The target is a phage tail protein, or possibly one domain of it. Its binding site spans a helix, several strands and nearby loops, including a proline-rich tail. The binder is an antibody Fv. All structures and binding effects here, however plausible, are computed rather than measured.

Target: MLLDSVELGDQLEWVDEFTWDAVAQEQERSLGGQLLVQEGLKIHGRPITLRSGGGEWTPLSVVRQLEVLRDQRLRVMPLVLPDGREFTVIFNRAEGSPLEAEPLFRSVLPQPDDDYLITVRLITVAPPPPTTP

Starting antibody: VH: DVQLQESGPSLVKPSQTLSLTCSVTGDSKKYGLWSWIRKFPGNRLEYMGYVSNSGNTLYNPSLKSRISITRDTSKNQYYLDLNSVTTEDTATYYCANINLKYWGQGTLVTVSA VL: DIVLTQSPATLSVTPGNSVSLSCRASQSVDILLHWYQQKSHESPRLLIKAADVRMSGIPSRFSGSGSGTDFTLSINSVETEDFGMYFCQQTYAFPWTFGGGTKLEIK

Predicted complex (target, then binder):
């Protein structure tokens, strides 16, 4: 799994993969009791929340690389999943911190290869336009 | 593991289009952002841009509208086209993945009249 | 564009001695600075990722340090196989840029 220049483990779980609804719907009742429905397609903005699933751990060195990406404003990043699906994403900040990390074992002096459990919150955006002559 | 190999002409005339092919073998889906890098005489490296497996591109602004990177997923190949070349485009051209973990062997392209 | 300035341009060393190679960025790249080795007639090889993370298969005599604008690649007890070009690269801001390189040669 690849997020920008950072290689992530292949076992991070896309916890909201199957909760996305691409169709926005509004429902109302008329004065005569008829159901009025309005629908539209959601253009981008699909959440992609990646979480350690209990069988995969992330080295501190990778967590620190993710922190650098997180601290950049509106960094548009390619995300490549292990099955080959690709998305263009930014960090999703709407629900608090877009990167959470917790050590598997607490240490007084954390080392770069120490294991962490992580949550990475992303949201899809329009890909950058291609440059043409 | 992934293996890359560049192919194309070694000599191109000024004002022509430089066209190179990168052939990829192995499990390429995991390493999907396919890059071109060039090394000028004097050991200066330039990151030119990439194409994704889905066809999305990002190009170095220094190359502006001269560069095009495309792919053919049925052949597991991706391509560099550089338009309107000059002698300043003489370099060794490499294809690589976005992490620059896997590199092709490089191909020298000379632009001369 | 972020300019990476490597120094010295050439470094002559007797095998067995230790060396340090410098890379300075025109603005902060935090830890997103990477080191490559390129031997004669070979492709570049990624040695160090994210300032100080040694890639798998890279000998422990290679180490990286630094953050922000000042970075160092250290080679303890240089071996004859280590001679060649060394480049730094940043991935903090696009376009990604490389340093001008340091040539490590036998004294």
């Amino acid at each position: 799994m690849l997020l920008d220049s950072v290689e992530l483990g292949d076992q991070l779980e896309w916890v909201d993969e199957f909760t996305w609804d691409a169709v926005a719907q509004e429902q109302e009742r008329s004065l005569g009791g008829q159901l009025l429905v309005q629908e539209g397609l959601k253009i981008h903005g699909r959440p992609i929340t990646l979480r350690s699933g209990g069988g995969e751990w992330t080295p501190l060195s990778v967590v620190r690389q993710l922190e650098v990406l997180r601290d950049q404003r509106l960094r548009v990043m390619p995300l490549v999943l292990p099955d080959g699906r690709e998305f263009t994403v930014i960090f999703n900040r709407a629900e608090g911190s877009p990167l959470e990390a917790e050590p598997l074992f607490r240490s007084v002096l954390p080392q770069p290869d120490d294991d962490y459990l992580i949550t990475v919150r992303l949201i899809t955006v329009a890909p950058p336009p291609p440059t043409t002559p | 593991d992934v293996q890359l190999q560049e192919s194309g002409p070694s000599l191109v005339k000024p004002s022509q289009t430089l066209s190179l092919t990168c052939s990829v073998t192995g499990d390429s889906k995991k390493y999907g952002l396919w890059s071109w890098i060039r090394k000028f005489p004097g050991n200066r490296l330039e990151y030119m841009g990439y194409v994704s497996n889905s066809g999305n591109t990002l190009y170095n602004p220094s190359l502006k509208s001269r560069i095009s990177i495309t792919r053919d997923t049925s052949k597991n190949q991706y391509y560099l086209d550089l338009n309107s070349v000059t002698t300043e485009d003489t370099a060794t051209y490499y294809c690589a993945n976005i992490n620059l973990k896997y590199w092709g062997q490089g191909t020298l392209v000379t632009v001369s009249a | 564009d972020i300019v990476l300035t490597q120094s010295p341009a050439t470094l002559s060393v007797t095998p067995g001695n230790s060396v340090s190679l410098s890379c300075r960025a025109s603005q902060s790249v935090d830890i997103l600075l990477h080191w490559y080795q390129q031997k004669s007639h070979e492709s570049p090889r990624l040695l160090i990722k994210a300032a100080d993370v040694r890639m798998s298969g890279i000998p422990s005599r290679f180490s990286g340090s630094g953050s922000g604008t000042d970075f160092t690649l250290s080679i303890n007890s240089v071996e004859t196989e280590d001679f060649g070009m060394y480049f730094c690269q940043q991935t903090y801001a696009f376009p990604w840029t490389f340093g001008g390189g340091t040539k490590l040669e036998i004294k």

H: and L: mark heavy- and light-chain residues, numbered sequentially along each chain; unprefixed residues are the target's. Each design edits the parent, the best design so far.

## Design 1

Does H:Lys29Arg carry a binding penalty? No, it brings a predicted gain. The CDR-H1 lysine only grazes Gly84, whereas arginine lies against Asp83 and hydrogen-bonds to its backbone. Its broad guanidinium group, rich in hydrogen-bond donors, probably reaches this loop more easily. This design becomes the parent.

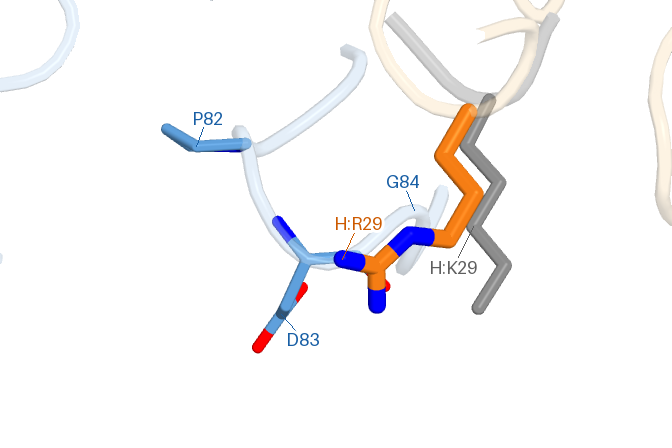
H:Lys29Arg beside Pro82, Asp83 and Gly84, with the old side chain gray, the new one orange and the target blue. The close-ups each come from a single predicted structure, whose polar contacts are dashed; the text goes by what most predictions agree on, which may be fewer bonds.

## Design 2

True or false: H:Tyr31Trp with L:Tyr92His changes binding very little. False; predicted binding deteriorates sharply, with no reliable pose. H:Tyr31 merely brushes Glu7, but L:Tyr92 in CDR-L3 rests on Val68 and Gln72 and makes backbone hydrogen bonds to Gln72 and Arg75. Histidine may cover that patch poorly, or tryptophan may be too bulky.

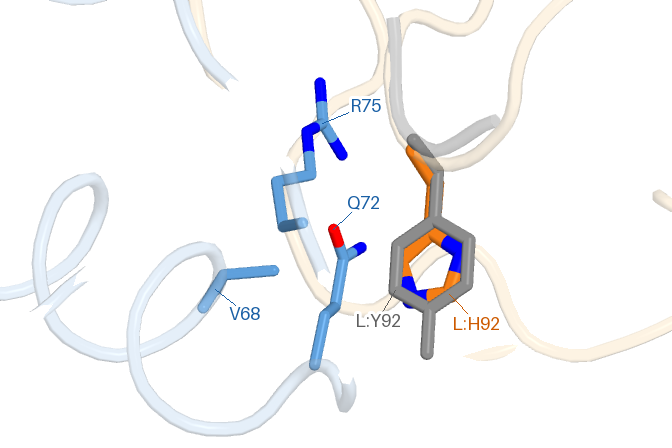
L:Tyr92His with Val68, Gln72 and Arg75.

## Design 3

Should H:Arg29Met with L:Val53Thr be prioritized? No; predicted binding falls steeply, and the antibody's placement becomes uncertain. Methionine cannot donate arginine's hydrogen bond to Asp83, while threonine adds polarity where CDR-L2 skims Ser61. Such small contacts hardly explain so large a loss.

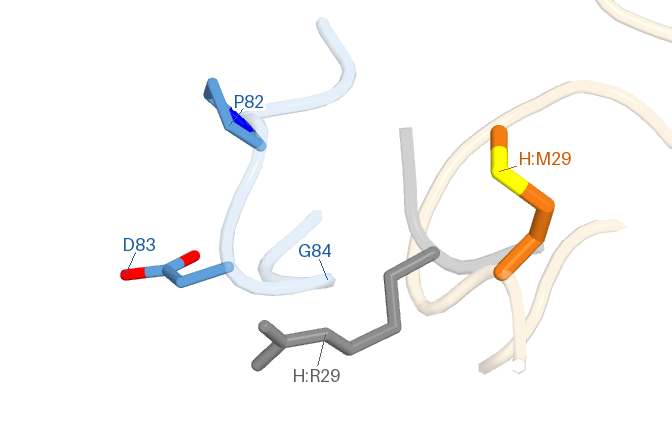
H:Arg29Met near Pro82, Asp83 and Gly84.

## Design 4

Is there a penalty for H:Arg29His with H:Tyr31Asn? None is predicted, and no bonus either. Histidine makes no lasting target contact, and neighboring H:Lys30 loses its salt bridge with Asp10. However, asparagine trades tyrosine's faint touch on Glu7 for hydrogen bonds to the backbone of Pro82 and Gly84. Gains and losses plausibly cancel, and the parent stays.

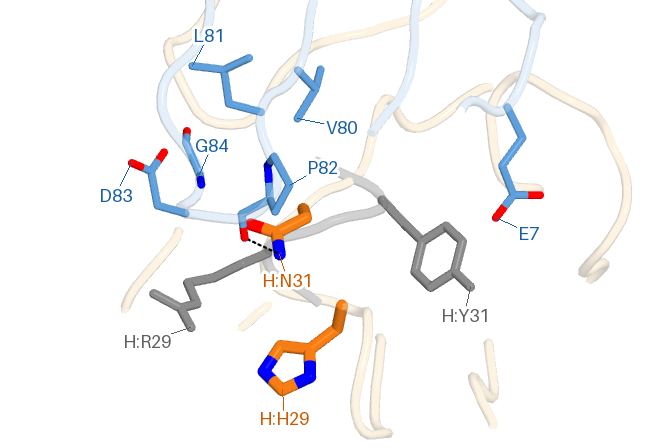
H:Tyr31Asn and H:Arg29His with Glu7 and the stretch from Val80 to Gly84.

## Design 5

True or false: L:Ile31Leu with L:Thr91Val makes little difference. False; modelled binding is far worse, and no convincing complex forms. L:Ile31 in CDR-L1 fits against Arg64, Gln65 and Val68 on the helix, and L:Thr91 makes a backbone hydrogen bond to Arg75. Leucine shifts a branch point and valine removes a hydroxyl; either could upset a close fit.

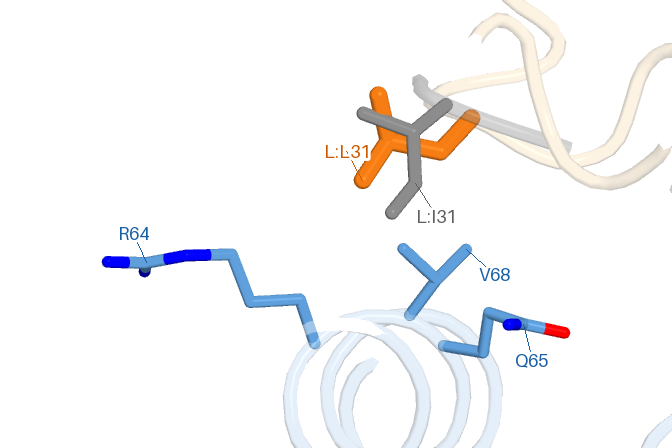
L:Ile31Leu against Arg64, Gln65 and Val68.

## Design 6

Does H:Leu58Phe with L:Leu32Phe deserve priority? No; computed binding drops heavily, without a dependable pose. H:Leu58 in CDR-H2 hardly reaches Pro128, while L:Leu32 nestles against Gln65 and Val68. A rigid ring may crowd the helix, though the heavy-chain edit could also be responsible.

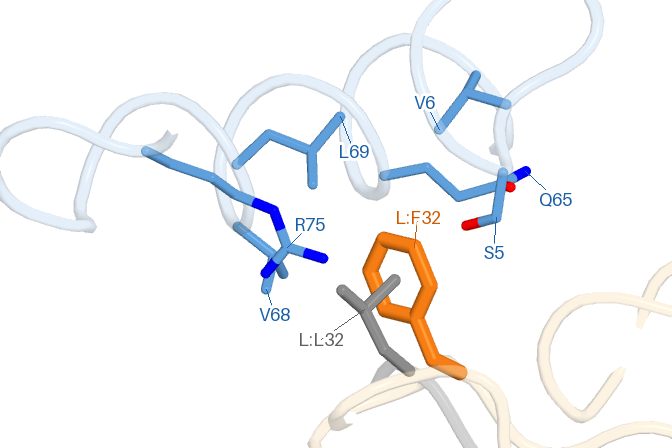
L:Leu32Phe among Ser5, Gln65, Val68, Leu69 and Arg75.

## Design 7

Does H:Leu58Tyr with L:Asp30Leu cost anything? Yes, the predicted penalty is large and the pose is unresolved. L:Asp30 touches Val68, so leucine looks chemically suitable, but aspartate may help shape CDR-L1. Alternatively, a ring may not fit at H:58, near Pro128, since both designs placing one there fare badly.

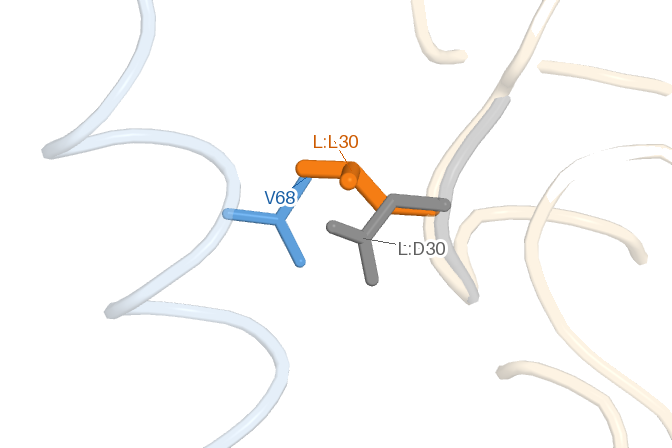
L:Asp30Leu beside Val68, overlaid on the parent's pose.

## Design 8

True or false: H:Ser52Asp with L:Tyr92Phe leaves binding much as it is. False; it is predicted to weaken greatly, with no trustworthy pose. H:Ser52 in CDR-H2 hydrogen-bonds to Glu86, which aspartate would probably repel. Phenylalanine retains a ring for Val68 and Gln72 but lacks the hydroxyl, whose importance cannot be judged from this pair.

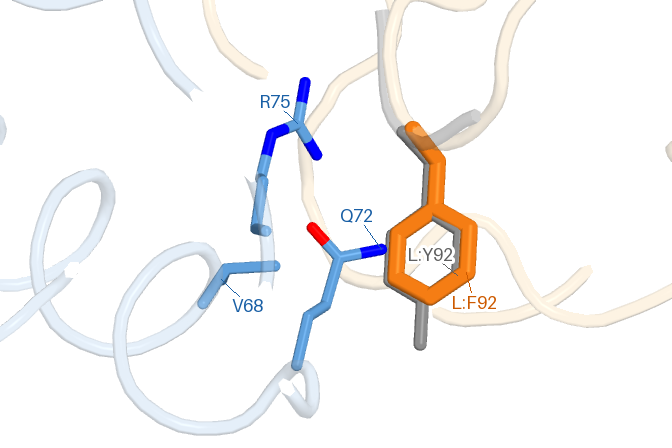
L:Tyr92Phe with Val68, Gln72 and Arg75, overlaid on the parent's pose.

## Design 9

Is H:Asn56Met with L:Tyr92Glu worth making first? No; expected binding falls a long way, and the model finds no firm placement. Methionine replaces a compact amide lying on Pro127, and glutamate puts a charge where a ring meets Val68. Every replacement of L:Tyr92 so far accompanies a large loss, suggesting that tyrosine matters, although none is tested alone.

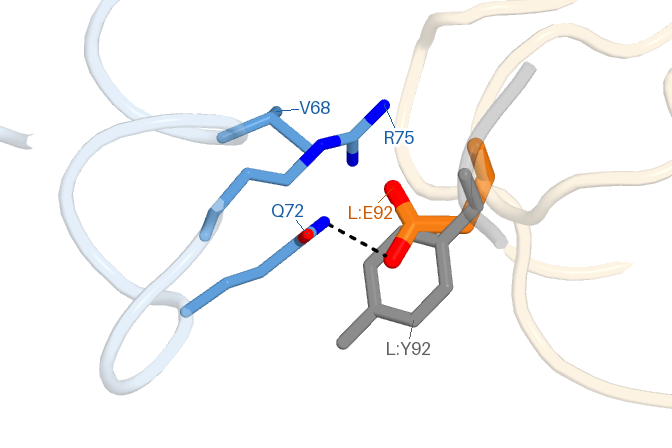
L:Tyr92Glu near Val68, Gln72 and Arg75.

## Design 10

Is there a price for H:Tyr59Phe with H:Ile98Tyr? No, predicted binding improves. In CDR-H3, isoleucine only skims Leu2, Asp4 and Pro78, while the larger tyrosine settles against all three, apparently filling spare room. In CDR-H2, H:Tyr59 lies on Thr131; phenylalanine rests on Pro130 and forms a backbone-to-backbone hydrogen bond with it. Either edit may drive the gain, which comes despite H:Leu33 losing contact with Val80. Both carry forward.

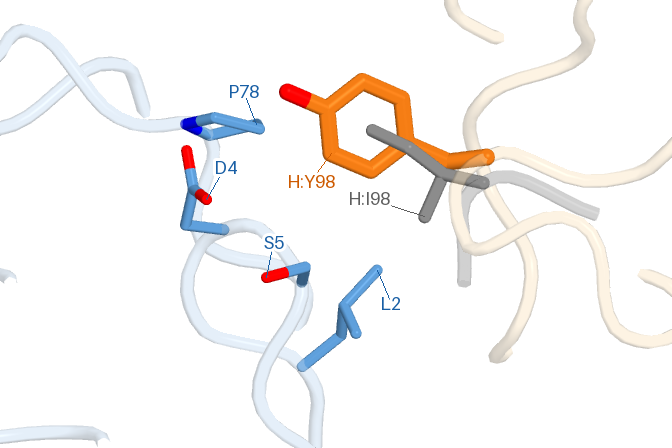
H:Ile98Tyr with Leu2, Asp4, Ser5 and Pro78.

## Design 11

True or false: H:Arg29Asn with L:Leu32Ser barely alters binding. False; the prediction is much poorer, and the pose is in doubt. In this parent H:Arg29 only brushes Val80, Asp83 and Gly84, whereas L:Leu32 still presses on Val68. Small, polar serine would give up that hydrophobic contact, making it the likelier cause.

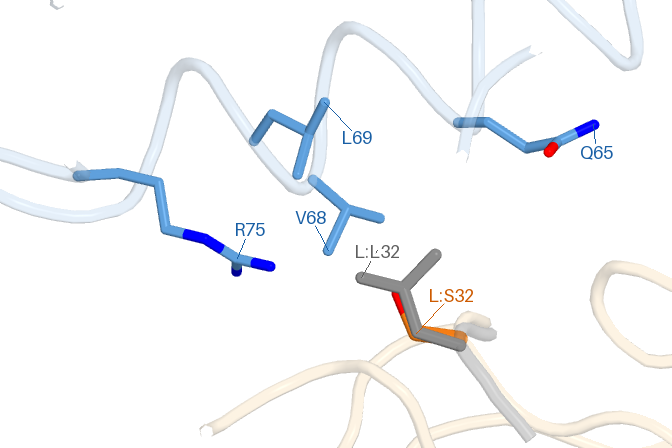
L:Leu32Ser near Gln65, Val68, Leu69 and Arg75.

## Design 12

Should H:Thr57Leu with H:Asn99Ala be a priority? Yes; predicted binding rises. In CDR-H2, threonine just grazes Pro128, Pro129 and Pro130, while leucine sits on Pro130, a natural nonpolar pairing. In CDR-H3, alanine keeps asparagine's contact with Ser5 and adds Leu2, perhaps because a small side chain allows a closer approach. Their contributions cannot be separated, and both enter the parent.

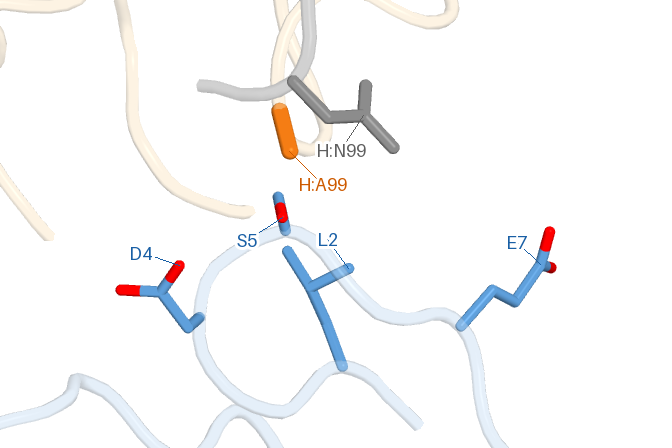
H:Asn99Ala with Leu2, Asp4, Ser5 and Glu7.

## Design 13

Does H:Ser54Glu with L:Trp96Tyr incur a penalty? Yes, predicted binding declines. H:Ser54 hydrogen-bonds to Glu86 through both backbone and side chain. Glutamate still hydrogen-bonds there, but brings two negative charges together. In CDR-L3, tyrosine gives up tryptophan's contact with Ser5 and only glances off Asp4 and Arg75. Repulsion and looser packing may both contribute, even though H:Arg29 regains contact with Asp83. The parent stays.

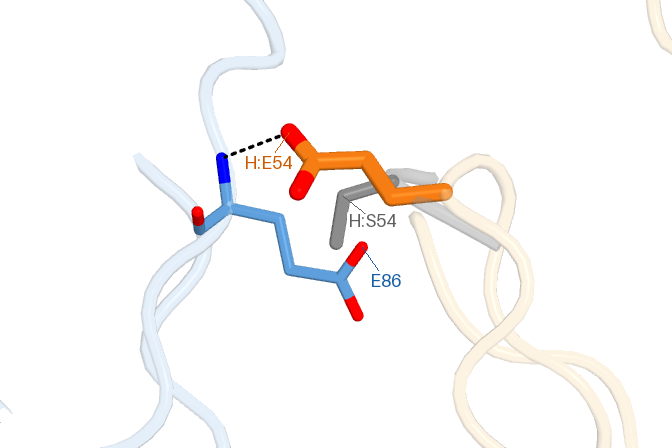
H:Ser54Glu beside Glu86.

## Design 14

True or false: H:Leu33Tyr with H:Lys101Glu has little effect. False; computed binding worsens drastically, leaving no credible pose. H:Leu33 in CDR-H1 fits against Leu2 and Pro78, where tyrosine may be too large. H:Lys101 in CDR-H3 forms a salt bridge with Glu7, and reversing its charge would likely turn attraction into repulsion.

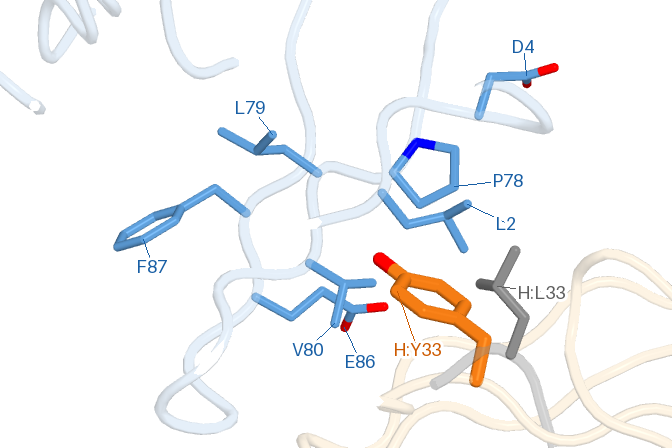
H:Leu33Tyr near Leu2, Asp4, Pro78, Val80 and Glu86, overlaid on the parent's pose.

## Design 15

Should L:Ile31Val with L:Leu32Ile move up the queue? No; predicted binding falls severely, with no settled pose. Both original residues contact Gln65 and Val68, and L:Ile31 also reaches Arg64. The replacements stay hydrophobic, but one is shorter and the other branches differently. Together with the earlier edits here, this suggests that the helix demands a particular shape.

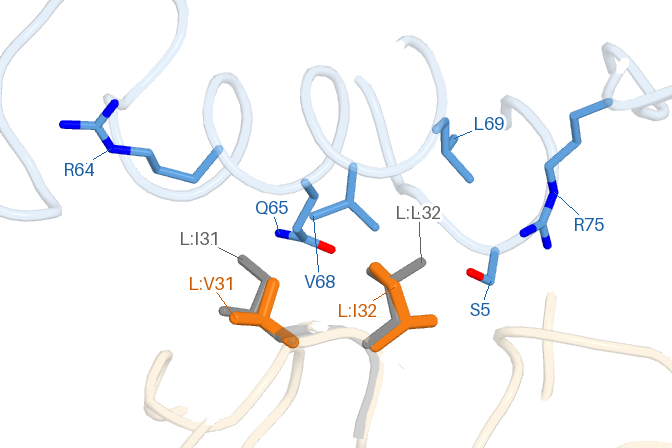
L:Leu32Ile and L:Ile31Val near Arg64, Gln65, Val68 and Leu69.

## What the target wants

Design 12 is the best overall, with a confidently modelled interface and predicted binding far better than the start. It carries H:Lys29Arg, H:Thr57Leu, H:Tyr59Phe, H:Ile98Tyr and H:Asn99Ala.

Final antibody: VH: DVQLQESGPSLVKPSQTLSLTCSVTGDSRKYGLWSWIRKFPGNRLEYMGYVSNSGNLLFNPSLKSRISITRDTSKNQYYLDLNSVTTEDTATYYCANYALKYWGQGTLVTVSA VL: DIVLTQSPATLSVTPGNSVSLSCRASQSVDILLHWYQQKSHESPRLLIKAADVRMSGIPSRFSGSGSGTDFTLSINSVETEDFGMYFCQQTYAFPWTFGGGTKLEIK

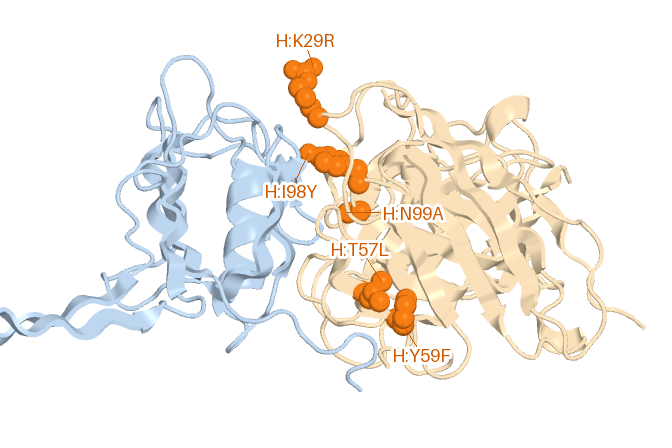
The final complex, with the target pale blue, the binder pale orange and side chains that differ from the start as orange spheres.

The predictions favor keeping the light chain's fit around Val68: L:Asp30, the aliphatic L:Ile31 and L:Leu32, and the aromatic L:Tyr92. They also favor retaining L:Thr91 and L:Trp96 against Ser5.

On the heavy chain, they favor close packing around Leu2, from H:Leu33, a large ring at H:98 and a small side chain at H:99. In the final model H:Tyr98 also hydrogen-bonds to the backbone of Met1. Pro130 suits nonpolar H:Leu57 and H:Phe59. Glu86 suits small, neutral hydrogen-bond donors at H:52 and H:54, while the acidic Glu7 and Asp10 suit H:Lys30, with H:Lys101 also pairing with Glu7. Arginine at H:29 is the only edit shown to help on its own, though its contact varies between models.

Since the other edits come in pairs, the cautions are inferences. The predictions argue against acidic side chains facing Glu86 or Glu7, rings at H:33 or H:58, and even conservative reshaping of the light-chain residues that meet the helix.